The target is a nucleotidyltransferase domain-containing protein from Cyanophyceae: MNSSQLKPILQKLKQSLFGLYQDKLEAIILYGSQARGDAKEFSDIDILVILKRQINPYQEIDKTSNIIYEICQEYDVLISRHFISAENFETTNTPFIHNVKKEGIYL

The starting design is a 79-residue minibinder: SLEEILAGFSPDDQETIRRFHRMLRVMQLDLAILRAAGGSEEEDQKLVELLKNKAREVIAANPSPAVRAAQQQLLDEYL

Predicted starting complex, target first:
């Protein structure tokens, strides 16, 4: 997906998630093939949602499902979302978090 | 396969079925995310039921029995 196709999707995603979470939302990071620029046609859009408080993944998936489904339908894309607290993002030293910090793009 | 299911439908009905298929794929991603985050078996089952109920509501809202049957076939395959 080229940047002209990706940019409006990311703008809508940012607006919708900041509208939902408001002060609870610390950041949204695009990572994976879209962030690296090596995405193939039909590659997922991968985002990491950083929240200021400890999280329950089930609750966060449930809260965001309508937003994600609507954007996926509107733009004919798939969006994968992971959730982490700001504290865990700062303190976790897994290869996944290392790669997100290395190659991720803040929305 | 999705192409076999789509065969014989009008272009409008094919688009409806493709949109439903896309929703199911996002639902599969949601389940994978919960499992990777260490969700309990109870939380996993709650999410599966939530997602199935959302899909069933979309199926029930469609006026075409043939489209509903195609959507149900996809639901059974993907969730």

The site combines a helical face of the target, including Tyr58, Ile61, Asp62, Tyr69, Cys72 and Gln73, with Asp76 in a loop and a strand running from Leu78 to His82. The binder lays helix 2 across it, pairing its Arg22 with target Asp76 and its Asp30 with target Arg81. Binder helix 3 sits against target Tyr58, Ile61 and Asp62.

All structures and binding changes here are computational predictions, not measurements. Each design mutates the best binder so far, which I call the reference, and is compared with it.

## Design 1: p.Met23Gln

With p.Met23Gln, predicted binding holds steady versus the reference. Met23, on binder helix 2, only grazes target Gln73, while the similarly sized but polar glutamine rests against target Tyr69. The new contact brings no clear advantage, so the starting design remains the reference.

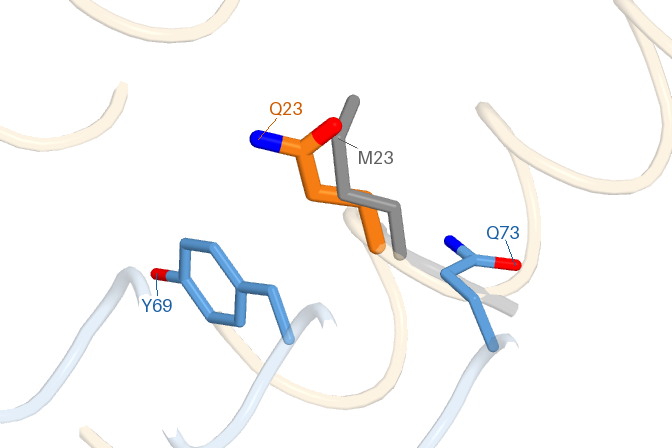
Binder p.Met23Gln beside target Tyr69 and Gln73, with the old side chain in gray, the new one in orange and target residues in blue. Dashes in these pictures mark polar contacts in a single prediction; a bond that most other predictions lack is treated as absent in the text.

## Design 2: p.Lys46Gln

The modelled interaction with the target is essentially unaffected by p.Lys46Gln. Lysine and glutamine both lie against target Tyr58 from this helix 3 position, which suggests that the contact does not need a positive charge. Lys46 stays.

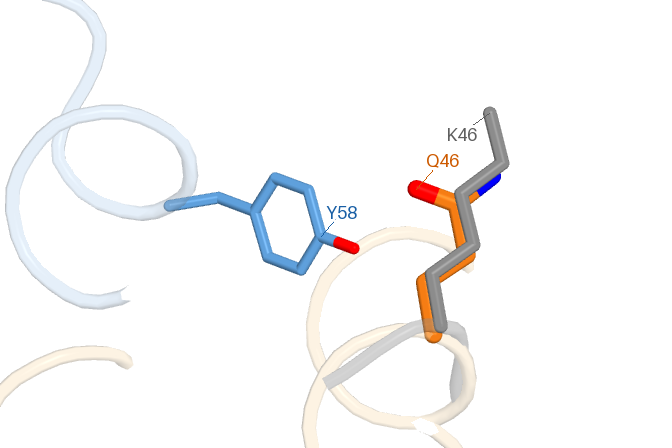
Binder p.Lys46Gln beside target Tyr58.

## Design 3: p.Met27Asp

The p.Met27Asp design is predicted to outperform the reference by a wide margin. Met27 on helix 2 leans on target Tyr69, and aspartate keeps that contact while adding a hydrogen bond. A carboxylate is a good partner for a tyrosine hydroxyl, which may contribute to the gain.

Packing also shifts, so the bond may not be the whole explanation. Binder Leu34 gains target Ile61, while binder Ile33, Leu47 and Leu50 lose target Arg81, Ile61 and Asp62, respectively. This design becomes the reference.

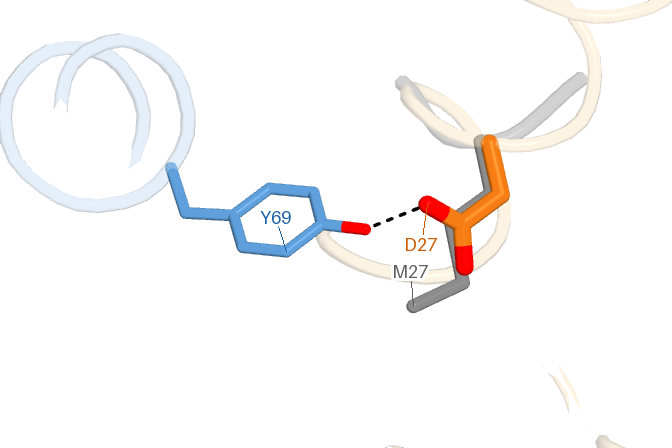
Binder p.Met27Asp beside target Tyr69.

## Design 4: p.Glu43Asp

Think of p.Glu43Asp as neutral for predicted binding. Glu43 on helix 3 hydrogen-bonds to target Asn56 and touches target Tyr58. Aspartate, one methylene shorter, keeps only the tyrosine contact, so the hydrogen bond seems to be worth little. The mutation is not kept.

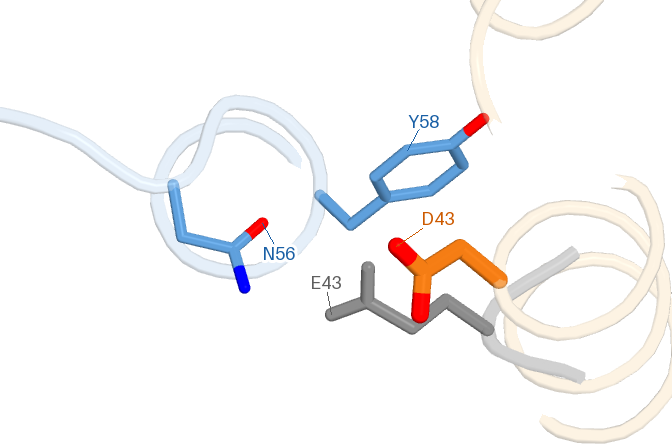
Binder p.Glu43Asp with target Asn56 and Tyr58.

## Design 5: p.Leu34Tyr + p.Lys54Thr

After p.Leu34Tyr + p.Lys54Thr, the binder's predicted hold is far looser. In the reference, Leu34 on helix 2 nestles against target Pro57, Tyr58 and Ile61, and Lys54 on helix 3 skims target Asp62, Ser65 and Asn66. The mutant cannot be placed reliably on the target, so its contacts are unknown. Tyrosine may be too bulky for the leucine's niche, but either mutation could be responsible, and both are dropped.

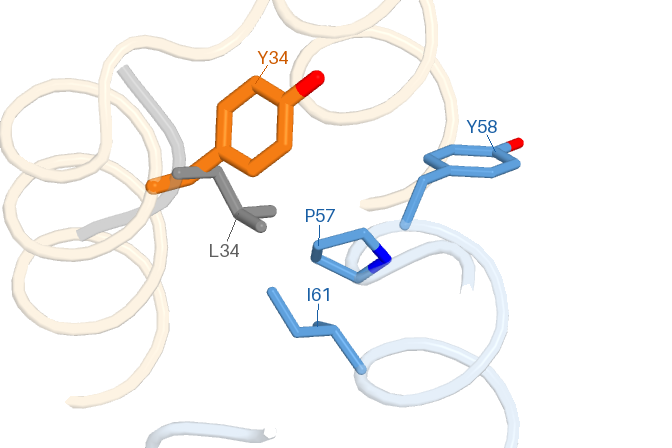
Binder p.Leu34Tyr with target Pro57, Tyr58 and Ile61.

## Design 6: p.Arg19Leu + p.Asp44Phe

As a result of p.Arg19Leu + p.Asp44Phe, a great deal of predicted affinity is lost. On helix 2, Leu19 retains the arginine's packing and backbone hydrogen bond with target Gln73. On helix 3, binder Asp44 touches target Tyr58, whereas phenylalanine finds no lasting partner.

Binder Arg22 also loses its hydrogen bond to target Gln73, and binder Leu29 and Leu34 come off target Ser80 and Ile61. Extra helix 3 packing apparently fails to compensate. The mutations' effects cannot be separated, and neither is kept.

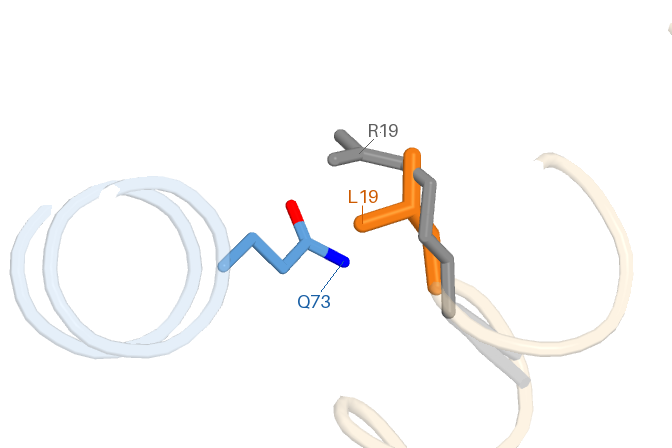
Binder p.Arg19Leu beside target Gln73.

## Design 7: p.Arg19Ser + p.Lys54Asn

With p.Arg19Ser + p.Lys54Asn, computed binding deteriorates. The small Ser19 hydrogen-bonds to target Gln73 but no longer packs against it, and binder Arg22 loses that packing too. Asn54 trades the lysine's glancing contacts for a faint one with target Tyr69. Thinner cover over Gln73 is a possible cause, as is losing the lysine. The reference stands.

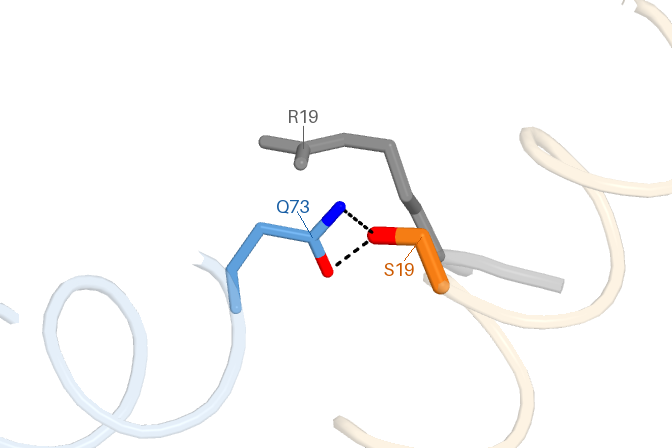
Binder p.Arg19Ser beside target Gln73.

## Design 8: p.Lys54Gln

The modelled interaction suffers in the p.Lys54Gln variant. Glutamine hydrogen-bonds to target Tyr69 instead of brushing target Asp62, Ser65 and Asn66. Although some packing appears elsewhere, binder Leu34 loses target Pro57, Tyr58 and Ile61. The cost may come from that loss or from removing a positive charge near the acidic Asp62. Lys54 stays.

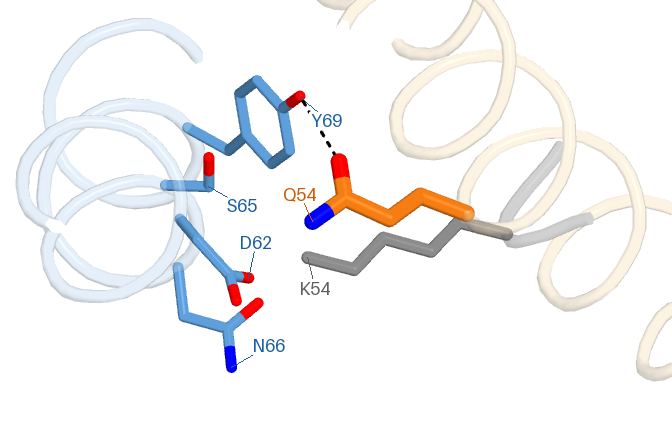
Binder p.Lys54Gln with target Asp62, Ser65, Asn66 and Tyr69.

## Design 9: p.Leu6Ala

The p.Leu6Ala design roughly matches the reference in predicted binding. Neither side chain at this helix 1 position makes a sustained contact with the target, which probably explains the tolerance. Binder Leu50 picks up target Asp62 without evident benefit, and the reference is unchanged.

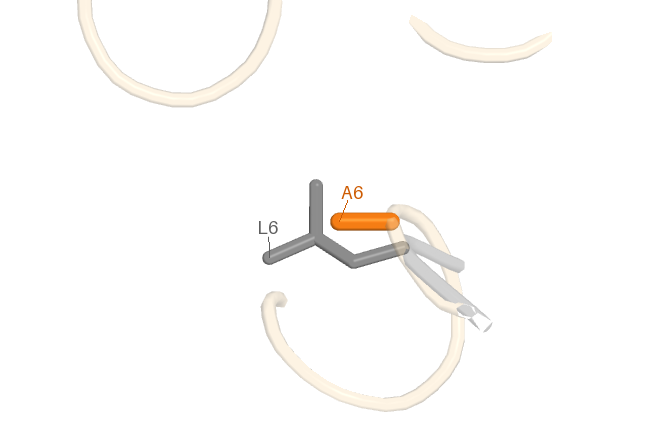
Binder p.Leu6Ala, with no target residue near enough to draw.

## Design 10: p.Arg19Asp + p.Asp27Met

Consider p.Arg19Asp + p.Asp27Met a neutral pair for predicted binding. Asp19 both packs against and hydrogen-bonds to target Gln73. Met27 touches target Tyr69 without the aspartate's hydrogen bond, while binder helix 3 gains packing on target Tyr58, Ile61 and Asp62.

Undoing design 3 might be expected to hurt. Asp19 or the repacking may compensate, but other contacts are lost too, and the explanation remains open. The reference keeps Arg19 and Asp27.

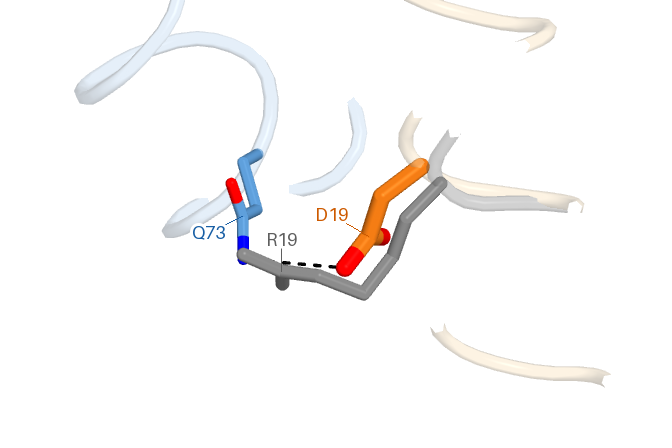
Binder p.Arg19Asp beside target Gln73.

## Design 11: p.Met23Phe + p.Leu47Phe

After p.Met23Phe + p.Leu47Phe, the modelled hold is neither tighter nor looser. Phe23 lies against target Tyr69, as methionine does in the reference. On helix 3, Phe47 keeps the leucine's contact with target Tyr58 and also reaches target Ile61. Losses elsewhere, including binder Asp27's packing on Tyr69, may offset what the larger rings add. Neither is carried forward.

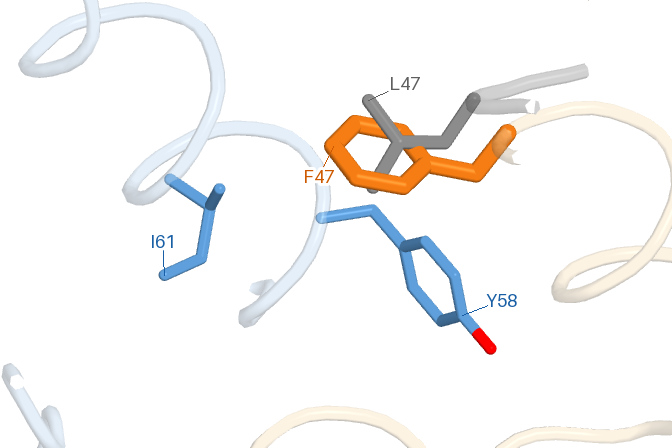
Binder p.Leu47Phe with target Tyr58 and Ile61.

## Design 12: p.Arg19Thr

The p.Arg19Thr mutation costs predicted affinity. Like arginine, threonine touches and hydrogen-bonds to target Gln73, although the bond is no longer a backbone one. Binder Leu47 and Leu50 even gain packing, so the contacts do not readily explain the decline. Arg19 stays.

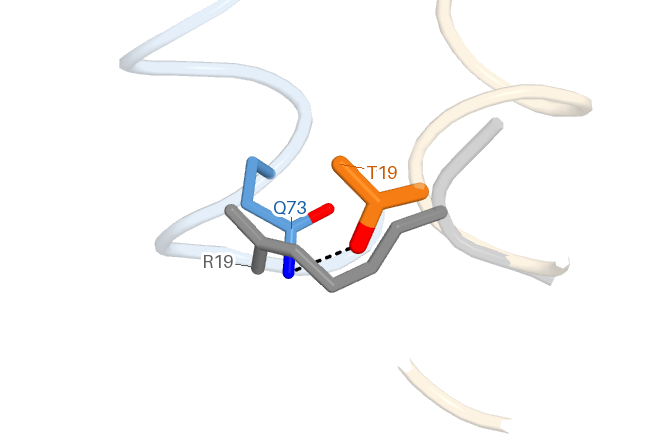
Binder p.Arg19Thr beside target Gln73.

## Design 13: p.Glu43Leu + p.Leu50Pro

With p.Glu43Leu + p.Leu50Pro, predicted binding weakens. Leu43 gives up the glutamate's contacts with target Asn56 and Tyr58, and Pro50 loses the leucine's light touch on target Asp62. Proline lacks the backbone NH that a helix relies on, so I suspect it disturbs binder helix 3, though it is not tested alone. Both mutations are dropped.

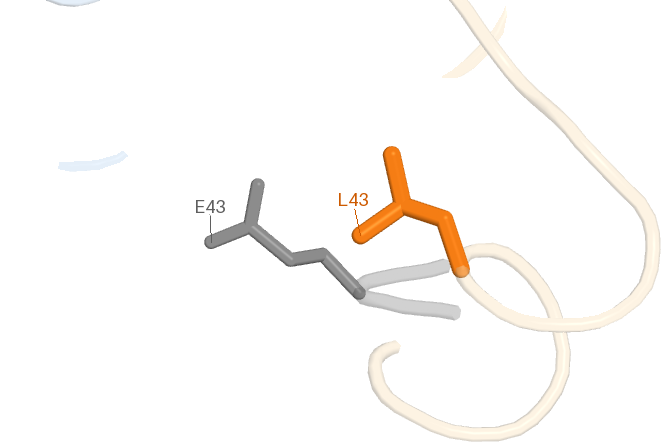
Binder p.Glu43Leu, with the old binder overlaid on the new pose and no target residue near enough to draw.

## Design 14: p.Asp27Val + p.Leu50Asn

The computed interaction suffers with p.Asp27Val + p.Leu50Asn. Val27 loses both the hydrogen bond and the packing with target Tyr69, while Asn50, like leucine, hardly reaches target Asp62. Position 27 looks the likelier cause, since valine has neither aspartate's polar tip nor methionine's reach, but the pair does not isolate it. The reference stands.

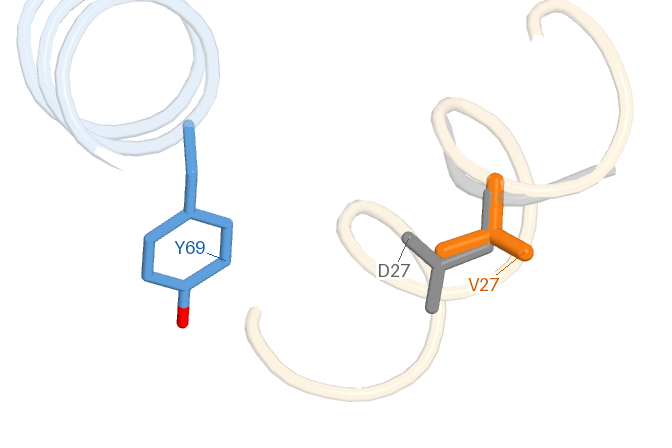
Binder p.Asp27Val beside target Tyr69.

## Design 15: p.Leu34Ala

Think of p.Leu34Ala as a major downgrade to predicted binding. Alanine's methyl group loses all of the leucine's contacts with target Pro57, Tyr58 and Ile61, and new packing by binder Leu47 and Leu50 does not rescue it. As a single mutation, this is good evidence that the position needs enough nonpolar bulk, probably to cover that patch. Leu34 stays.

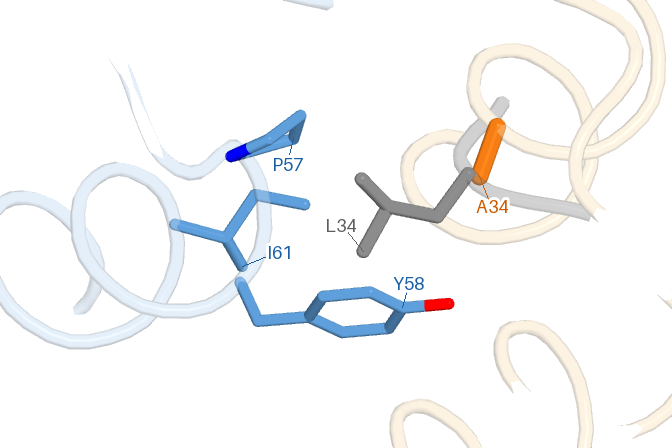
Binder p.Leu34Ala with target Pro57, Tyr58 and Ile61.

## Design 16: p.Asp30Gln + p.Ser40Trp

After p.Asp30Gln + p.Ser40Trp, the expected hold on the target is looser. On helix 2, Gln30 still touches target Ile61, but replaces the salt bridge to target Arg81 with packing and hydrogen bonds to its side chain and backbone. In the binder's loop, Trp40 rests on target Tyr58, which serine only skims.

Meanwhile binder Ile33, Leu34 and Glu43 lose target His82, Pro57 and Asn56, respectively. One or both larger side chains may be displacing their neighbours, and neither is kept.

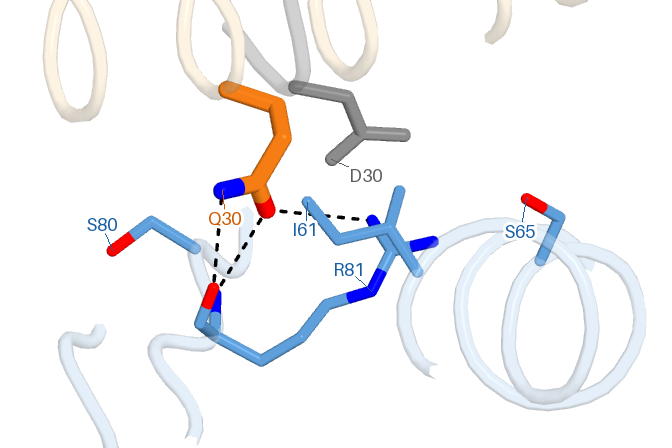
Binder p.Asp30Gln with target Ile61, Ser65, Ser80 and Arg81.

## Design 17: p.Asp30Thr + p.Glu43Ile

As a result of p.Asp30Thr + p.Glu43Ile, predicted affinity rises sharply. Thr30 keeps the contact with target Ile61 and swaps the salt bridge to target Arg81 for a hydrogen bond. Ile43 leaves target Asn56 and Tyr58 without finding another partner. Binder Leu29, Lys46 and Leu47 gain target Asp44, Tyr58 and Ile61, respectively, while contacts with target Ser80 and Pro57 are lost.

Threonine's methyl and hydroxyl plausibly suit a spot between an isoleucine and an arginine. Still, neither mutation is tested alone, so the credit belongs to the pair. This design becomes the reference.

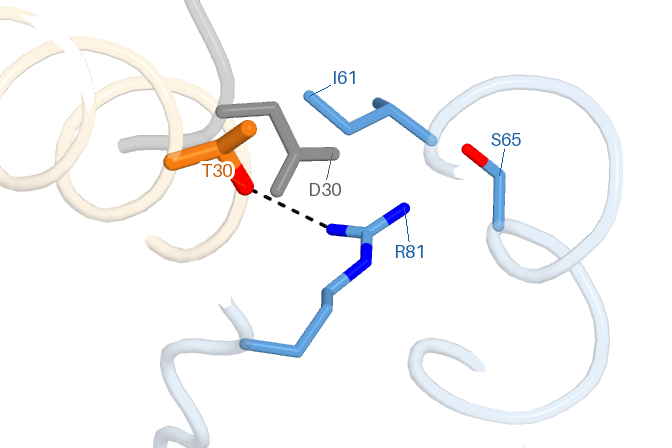
Binder p.Asp30Thr with target Ile61, Ser65 and Arg81.

## Design 18: p.Leu29Glu + p.Ala37Tyr

With p.Leu29Glu + p.Ala37Tyr, modelled binding deteriorates versus the new reference. Leu29 on helix 2 sits against target Asp44 and Leu78. Glutamate loses Leu78 and brings a negative charge close to that aspartate. Further along the helix, Tyr37 touches target His82 and Phe96, just as alanine does. Repulsion and lost nonpolar packing are the likely causes, though tyrosine's bulk could contribute. Neither is kept.

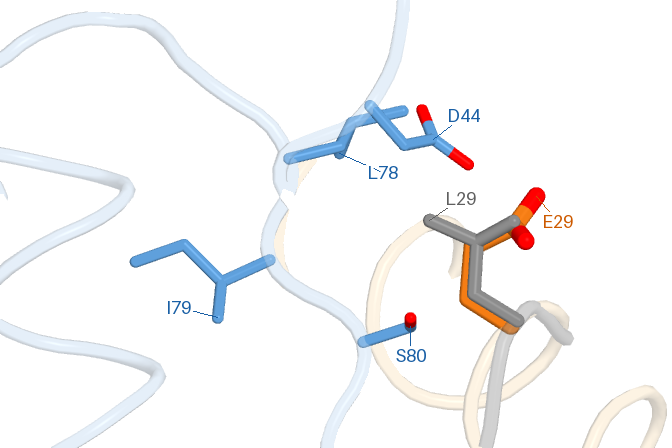
Binder p.Leu29Glu with target Asp44, Leu78, Ile79 and Ser80.

## The final design and what the target wants

The best design is design 17, which carries p.Met27Asp + p.Asp30Thr + p.Glu43Ile and is predicted to bind far better than the start, with a confidently modelled interface: SLEEILAGFSPDDQETIRRFHRMLRVDQLTLAILRAAGGSEEIDQKLVELLKNKAREVIAANPSPAVRAAQQQLLDEYL

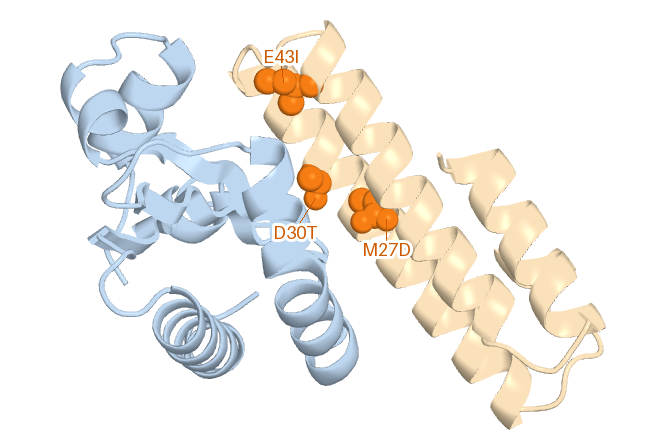
The whole final complex, with the target in pale blue, the binder in pale orange and side chains that differ from the start as orange spheres.

The predictions favor an interface carried by binder helix 2, with compact polar residues set among nonpolar ones. Binder Asp27 hydrogen-bonds to target Tyr69, and binder Thr30, favored together with Ile43, spans target Ile61 and Arg81. Around them, binder Val26 covers target Tyr69 and Cys72, binder Leu29 meets target Leu78, and binder Ile33 and Ala37 meet target His82. Binder Arg19 and Arg22 engage target Gln73, with Arg22 also pairing with target Asp76. Arginine is the safer choice at 19, although aspartate is tolerated alongside Met27.

They also favor leucine at binder position 34, where alanine is very costly, though Leu34 is not among the final model's steady contacts. On helix 3, lysine is preferred at 54 and ends up in a salt bridge with target Asp62. Binder positions 6, 23, 46 and 47 tolerate the replacements tried without improving.

The predictions argue against shrinking binder Leu34, removing the charge of Lys54 or putting threonine at 19. Less certainly, because the evidence comes from pairs, they disfavor tyrosine at 34, valine at 27, proline in helix 3 and an acid facing target Asp44. Extra hydrogen bonds or larger rings do not by themselves improve predicted binding, so check what packing is lost when they go in.